# Design review: a minibinder against a DUF1311 domain-containing protein

The target was a DUF1311 domain-containing protein from Burkholderiaceae, possibly a single domain of it, and the binder was an 83-residue helical minibinder.

Target sequence: MRFPLVSAAALAFLSAPAWSAQSDCMTTATTQQAMNACAGQKLKASDQQLNTTYNALLAKTSKPGGEQLRKAQRAWVAWRDAQCQFDTLGTRQGSVNPMVYTLCVNDLTQQQTKHLAAQLHCEEGDLSCGGQ

Starting binder: MTEEEEDRAKFRMYFGAFLNPERRLAATAGDTSAAAEQARKDYEDFSNYFTQQARKYLRRIGGTEEEQREFQRALDEKRRRNQ

Computed backbone of the complex, before any changes:
Amino acid sequence: MRFPLVSAAALAFLSAPAWSAQSDCMTTATTQQAMNACAGQKLKASDQQLNTTYNALLAKTSKPGGEQLRKAQRAWVAWRDAQCQFDTLGTRQGSVNPMVYTLCVNDLTQQQTKHLAAQLHCEEGDLSCGGQ
Amino acid sequence: MTEEEEDRAKFRMYFGAFLNPERRLAATAGDTSAAAEQARKDYEDFSNYFTQQARKYLRRIGGTEEEQREFQRALDEKRRRNQ
């Protein structure tokens, strides 16, 4: 009788709804290293999607439009990195910071991909679309 | 996928992710080794971050009665562990 009923809290967390049981690496990772690797894999995939979308849009733009797109993308990368440094400031000294920073960058990268993808589907004369 | 469907998937992913460190915190509570104490500090940080993210996405989708109830139950258990 050396284990008190404190393990009742562990039993409470075992009764989770089925929709929370996922195959996502973030729900199965149990170490900081595995969680960092999971976040890195997500960012790598999002970065590939962004680069694919960006290059497709760049190929569609006029020469002056492409120059402006490159300038805008460089500014966006700088903003993204600074924004995520600010957004994760509360964990900056903690071991969780590399993961949360990477997930922040991943989320902003996914948002930018959607923005650029919308530009790929512009009709001629659509004033909400730039430089094409 | 719609923005709501994407946000619901993120809520469910972060909810599932938060439960993992909480189970580890409960399972290791009696271990006084320095390695276990360090691991629990990390699990606490993960739990706090995932809880924050799950709450964010639940607010964005509004949440079904079940989603709100299950998340609140998990938050109540997390609060009890910290007391």

The site was mostly helical. It included the target's aromatic Phe13 and Trp19, a nonpolar surface formed by Met26, Met35, Val96, Met99, Val100 and Leu103, and the polar side chains of Gln32, Ser95, Asp107 and Lys114. All structures and binding effects described here were computed, not measured. Each step was compared with the working design, the best one up to that point, and every mutation was in the binder.

## Step 1: Position 49

Tyrosine 49 to arginine replaced a helix 2 ring that lay against the target's Met99, Val100 and Leu103. The mutation was a large predicted loss for binding and was dropped. No reliable binding pose emerged, probably because a charged side chain was a poor match for this nonpolar patch.

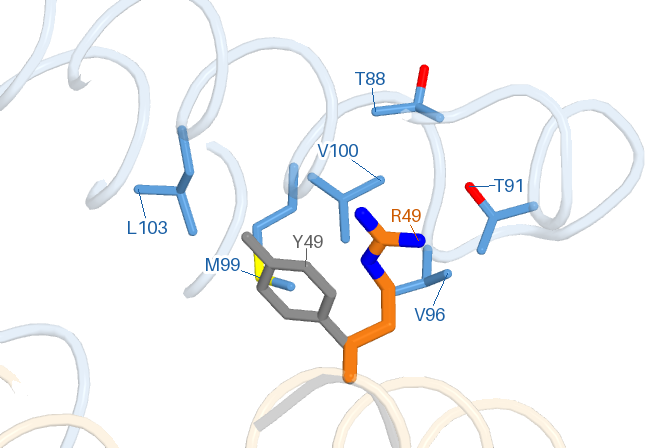
Tyrosine 49 to arginine, overlaid on the earlier pose, with the old side chain gray, the new one orange and target residues including Met99, Val100 and Leu103 blue. The close-ups each come from a single predicted structure, whose polar contacts are dashed; the text counts only contacts that most of the models share.

## Step 2: Position 9

Alanine 9 to glutamate changed a helix 1 residue with no lasting target contact. It seemed binding-neutral in the prediction, so the working design stayed as it was. Glutamate did not engage the target either, which likely explained the tolerance.

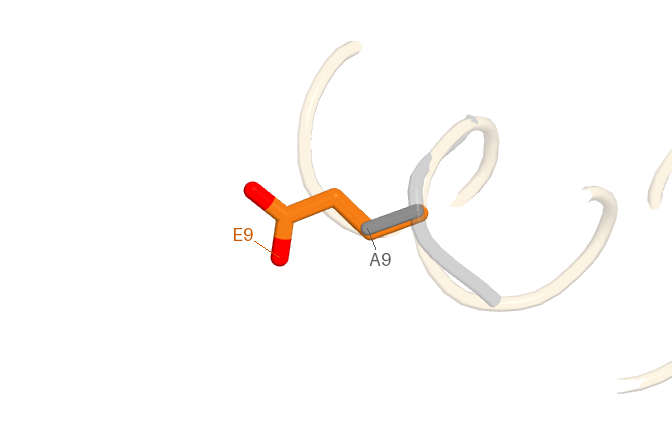
Alanine 9 to glutamate, with no target residue near enough to draw.

## Step 3: Positions 9, 51 and 78

Alanine 9 to glutamate returned alongside threonine 51 to serine and lysine 78 to arginine. Of the old residues, only Lys78 on helix 3 reached the target, grazing its Phe13. For predicted binding, the combination was beneficial, and it became the working design.

None of the new side chains held a steady contact, but the pose shifted. Binder Arg23 gained a hydrogen bond to target Gln32 and binder Glu22 met target Thr30, while binder Phe46 left target Gln32 and Val96. The benefit was presumably indirect and could not be assigned to one mutation.

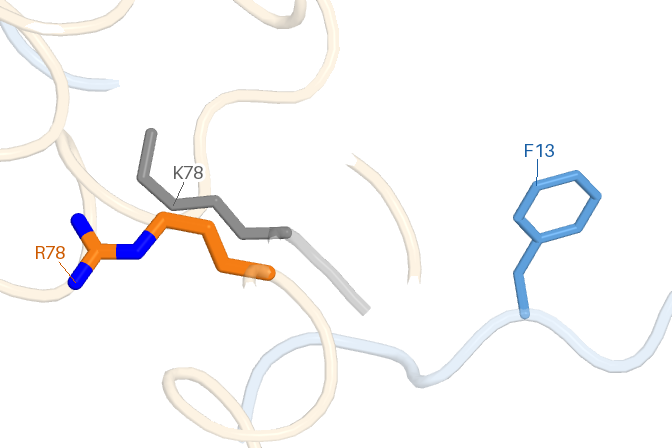
Lysine 78 to arginine beside target Phe13.

## Step 4: Position 19

Leucine 19 to lysine altered a helix 1 residue resting on target Ala16. The binder was now predicted to bind less readily, and leucine was retained. Lysine found no stable partner, and the binder moved, losing hydrogen bonds from its Asn20 and Arg23 to the target's Ala29 backbone and Gln32. A nonpolar contact here may have helped seat the helix.

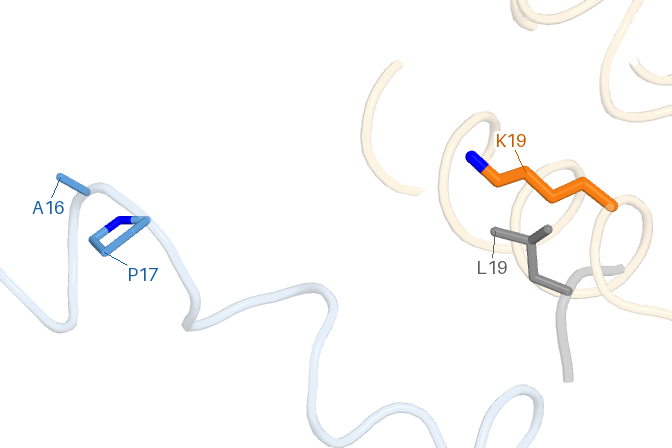
Leucine 19 to lysine near target Ala16 and Pro17.

## Step 5: Positions 10, 11 and 12

This step combined lysine 10 to glutamine, phenylalanine 11 to tyrosine and arginine 12 to leucine. On helix 1, Lys10 had formed a salt bridge with target Asp107 and a hydrogen bond with target Gln110, while the other two lay against target Trp19. The set was a large loss for modelled binding and was discarded. The variant could not be placed with confidence. Removing the charge opposite the aspartate was a plausible cause, though disturbed packing around the tryptophan could also have contributed.

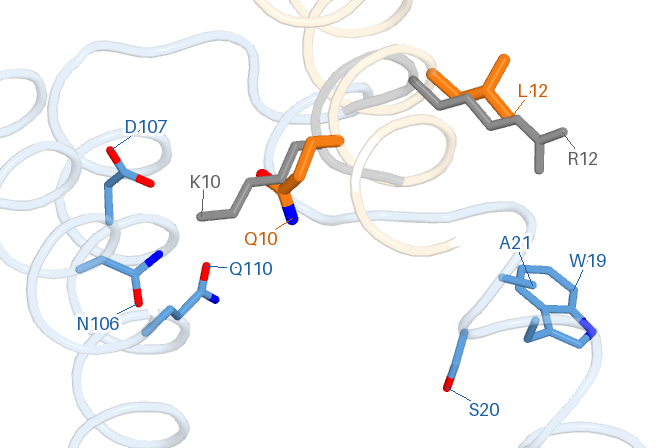
Lysine 10 to glutamine and arginine 12 to leucine, with target residues including Trp19, Asp107 and Gln110.

## Step 6: Position 45

Aspartate 45 to asparagine neutralized a helix 2 residue that touched target Thr91. It appeared to hurt predicted binding and was not kept. Asparagine lay against target Val96 instead, and binder Phe46 gained nonpolar contacts, but binder Arg23 lost its hydrogen bond to target Gln32. This mixed exchange did not clearly explain the decline.

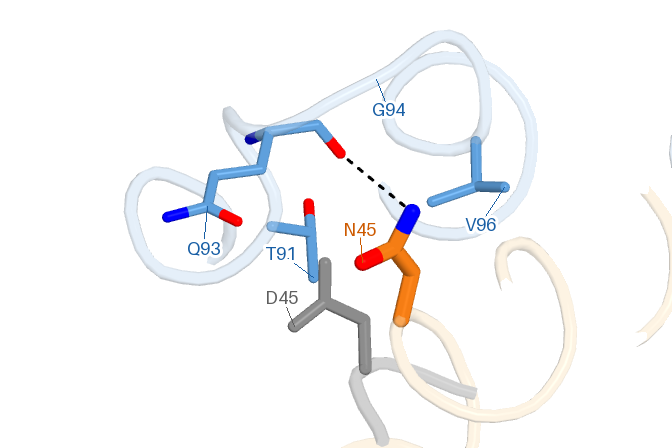
Aspartate 45 to asparagine among target Thr91, Gln93, Gly94 and Val96.

## Step 7: Positions 20, 49 and 50

Asparagine 20 to glutamine, tyrosine 49 to leucine and phenylalanine 50 to tyrosine were made together. The asparagine had hydrogen-bonded to the target backbone at Thr27 and Ala29. The tyrosine had covered target Val100 and Leu103, and the phenylalanine target Met26, Met35, Met99 and Leu103. For computed binding, the set was very harmful, and it was dropped.

In a shifted pose, binder Gln20 only brushed the target, and neither Leu49 nor Tyr50 reached target Leu103, although both still made nonpolar contacts. The longer amide may have been out of register with the backbone, but its effect could not be separated from the altered packing.

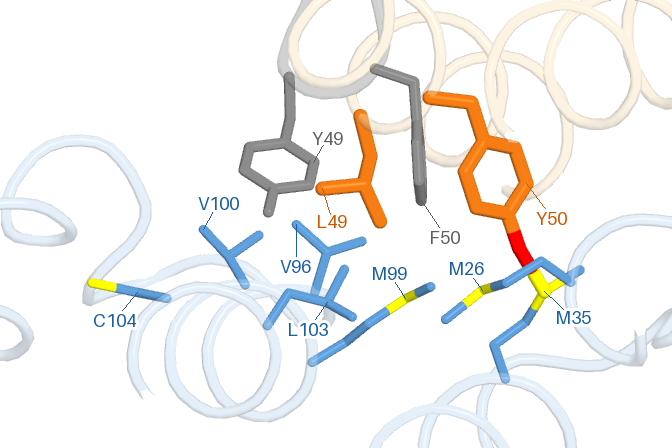
Phenylalanine 50 to tyrosine and tyrosine 49 to leucine, with target residues including Met26, Met35, Met99, Val100 and Leu103.

## Step 8: Position 10

Lysine 10 to tyrosine, made alone, replaced the partner of target Asp107 and Gln110. The binder was expected to bind far less readily, so lysine stayed. The prediction settled on no dependable pose. Tyrosine could not form the salt bridge, and its rigid ring may also have fitted poorly where a flexible chain had been.

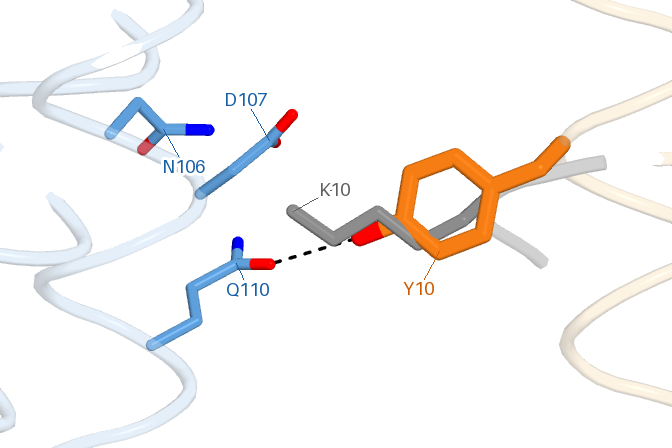
Lysine 10 to tyrosine beside target Asn106, Asp107 and Gln110.

## Step 9: Positions 10, 23 and 42

The mutations were lysine 10 to glutamate, arginine 23 to isoleucine and aspartate 42 to asparagine. The lysine had paired with target Asp107 and Gln110, the arginine had engaged target Gln32 and Met35, and the aspartate on helix 2 had hydrogen-bonded to the side chain and backbone of target Ser95. Together they were a large predicted loss and were set aside. No trustworthy complex resulted. Repulsion between the new glutamate and target Asp107 was a likely contributor, though the other mutations also changed hydrogen-bonding groups.

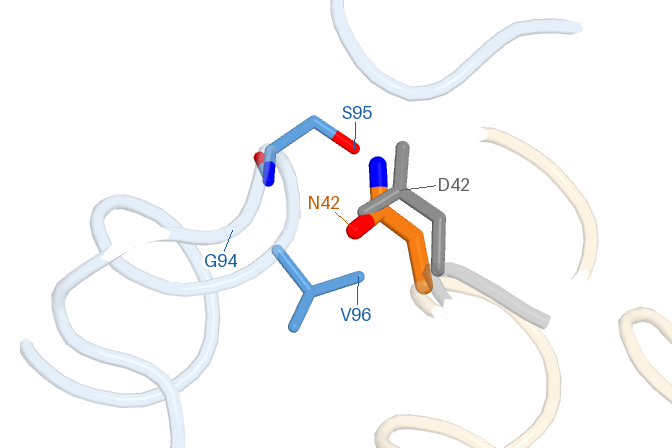
Aspartate 42 to asparagine, overlaid on the earlier pose, with target Gly94, Ser95 and Val96.

## Step 10: Positions 10, 15 and 73

Lysine 10 to alanine came with phenylalanine 15 to tryptophan and arginine 73 to methionine. Besides the lysine's links to target Asp107 and Gln110, this affected a ring seated on target Pro17 and Trp19 and a helix 3 arginine that skimmed target Leu14 and Ser15. The set seemed to hurt modelled binding severely and was not adopted. The pose was again uncertain. Loss of the salt bridge fitted every variant tried at position 10, although the bulkier tryptophan might also have crowded its site.

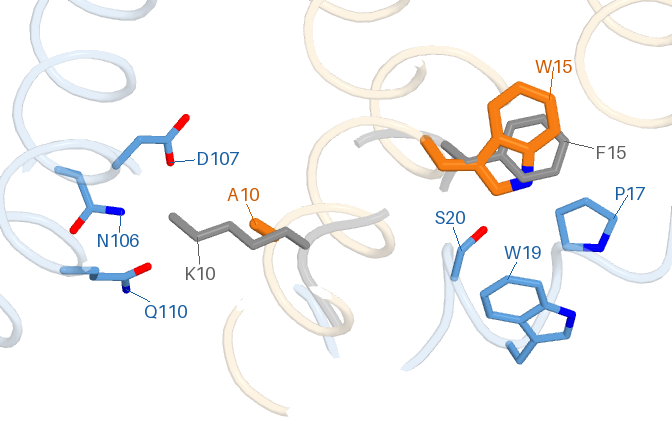
Phenylalanine 15 to tryptophan and lysine 10 to alanine, with target residues including Pro17, Trp19, Asp107 and Gln110.

## Step 11: Position 46

Phenylalanine 46 to glutamine replaced a helix 2 ring that leaned on target Met35. For predicted binding, the mutation was highly beneficial, and it joined the working design.

Glutamine kept that contact and added a hydrogen bond to target Gln32. The pose shifted, bringing binder Leu19 and Glu22 onto target Phe13, while hydrogen bonds to target Asp107 from binder Tyr14 and to the target Ala29 backbone from binder Asn20 were lost. Glutamine probably suited this border between polar and nonpolar surface, offering methylene groups to the methionine and an amide to the target's own amide.

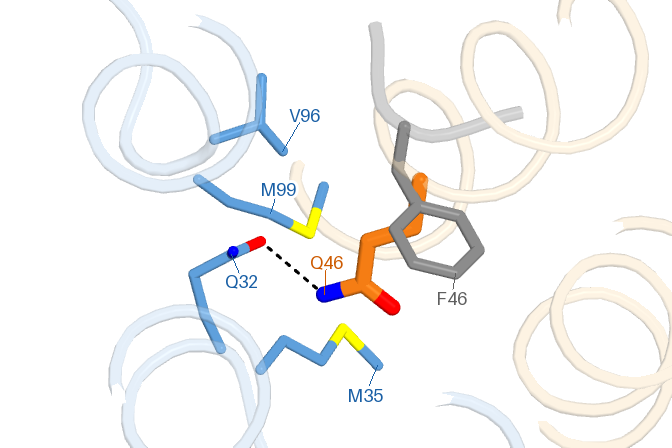
Phenylalanine 46 to glutamine among target Gln32, Met35, Val96 and Met99.

## Step 12: Position 24

Arginine 24 to glutamine changed a helix 1 residue lying against target Thr30. The binder was predicted to bind about as before, and arginine remained. Glutamine made no persistent contact, suggesting that this interaction contributed little.

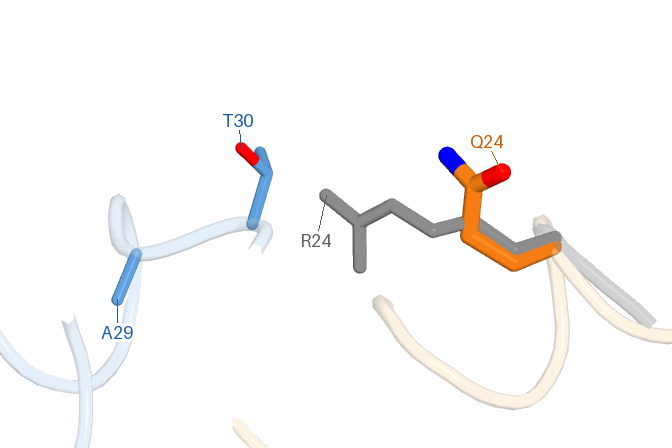
Arginine 24 to glutamine near target Ala29 and Thr30.

## Step 13: Positions 17, 50 and 78

Alanine 17 to tyrosine was combined with phenylalanine 50 to leucine and arginine 78 to glutamate. On the target, the alanine had touched Met26 and Thr27, the phenylalanine had covered Met26, Met35 and Met99, and the arginine had grazed Phe13. The set was a large loss for computed binding and was discarded.

Binder Tyr17 hydrogen-bonded to target Asp24 and Lys42, but the leucine and glutamate held no steady contacts. The pose moved, and binder Phe11 and Met13 lost their packing. Extra bulk at position 17 may have displaced helix 1, or leucine may have been too small to reach the methionines.

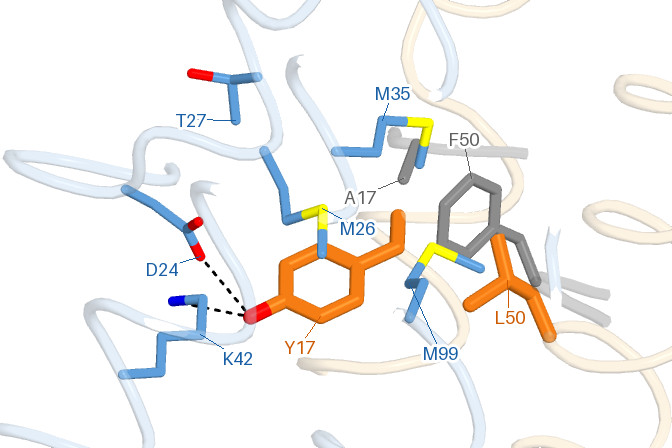
Alanine 17 to tyrosine and phenylalanine 50 to leucine, with target residues including Asp24, Met26, Met35, Lys42 and Met99.

## Step 14: Position 46

Glutamine 46 to histidine exchanged the side chain that hydrogen-bonded to target Gln32 and rested on target Met35. It appeared to weaken predicted binding, so glutamine stayed. Histidine preserved both interactions, although binder Asp45 slipped off target Val96. The contacts explained little of the difference; glutamine's flexibility may have mattered beyond the hydrogen bond itself.

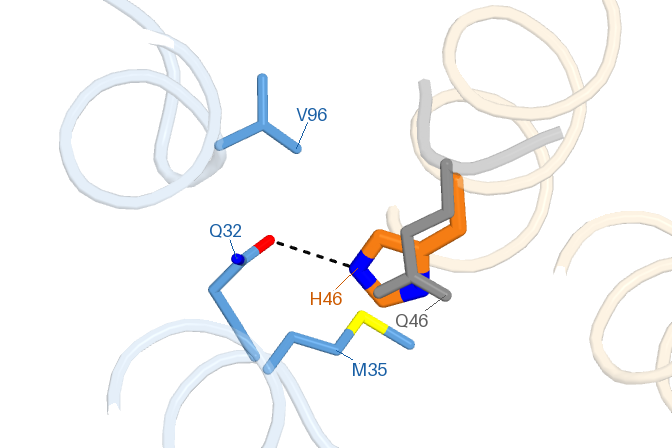
Glutamine 46 to histidine beside target Gln32, Met35 and Val96.

## Step 15: Position 14

Tyrosine 14 to phenylalanine removed the hydroxyl from a helix 1 ring in slight contact with target Leu103. For modelled binding, it was inconsequential, and it was not carried forward. Phenylalanine sat more fully against that leucine, and the hydroxyl seemed dispensable in this pose.

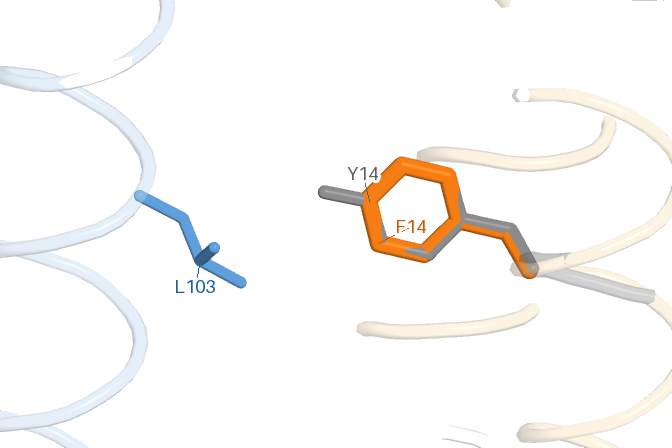
Tyrosine 14 to phenylalanine beside target Leu103.

## Step 16: Positions 11, 15 and 46

This step made phenylalanine 11 to tyrosine, phenylalanine 15 to leucine and glutamine 46 to aspartate. Both rings had contacted target Trp19, the second also reaching target Pro17 and Ser20, while the glutamine had engaged target Gln32 and Met35. The binder was predicted to bind far less readily, and the working design stood.

Binder Tyr11 and Leu15 had no stable contacts, and Asp46 touched target Met35 without the hydrogen bond to target Gln32. Contacts from helix 1 to target Phe13 also disappeared as the pose changed. Lost aromatic packing, the shorter charged residue at position 46, or both could have been responsible.

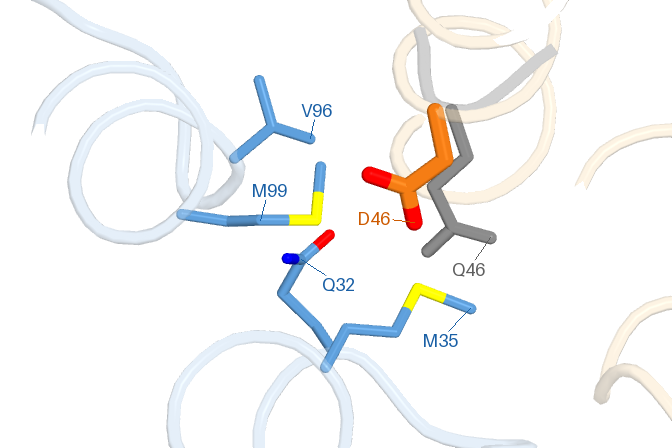
Glutamine 46 to aspartate among target Gln32, Met35, Val96 and Met99.

## The resulting design

The best design came from step 11: MTEEEEDREKFRMYFGAFLNPERRLAATAGDTSAAAEQARKDYEDQSNYFSQQARKYLRRIGGTEEEQREFQRALDERRRRNQ

It carried alanine 9 to glutamate, phenylalanine 46 to glutamine, threonine 51 to serine and lysine 78 to arginine. Its predicted binding was far better than the starting binder's, and its interface was modelled with confidence.

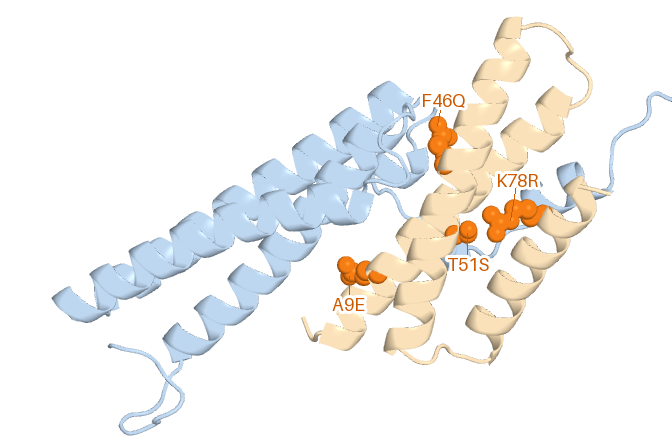
The final complex, with the target pale blue, the binder pale orange and side chains that differ from the start as orange spheres.

## What this target wants from a binder

Single mutations gave the clearest guidance. The predictions favored a positively charged lysine at binder position 10, facing target Asp107 and Gln110, and glutamine over phenylalanine or histidine at 46, between target Gln32 and Met35. They preferred tyrosine at 49, on target Met99, Val100 and Leu103, and leucine at 19, near target Phe13, to positively charged replacements. Aspartate was favored over asparagine at 45.

Combined mutations suggested, less firmly, keeping the binder's Phe11 and Phe15 against target Trp19, its Phe50 on the target methionines, a small residue at 17 and asparagine at 20 for backbone hydrogen bonding. Binder positions 9, 14 and 24 tolerated the mutations tried. The predictions argued against removing the charge at 10, putting charge on the nonpolar surface, or shrinking the aromatic side chains that covered the site.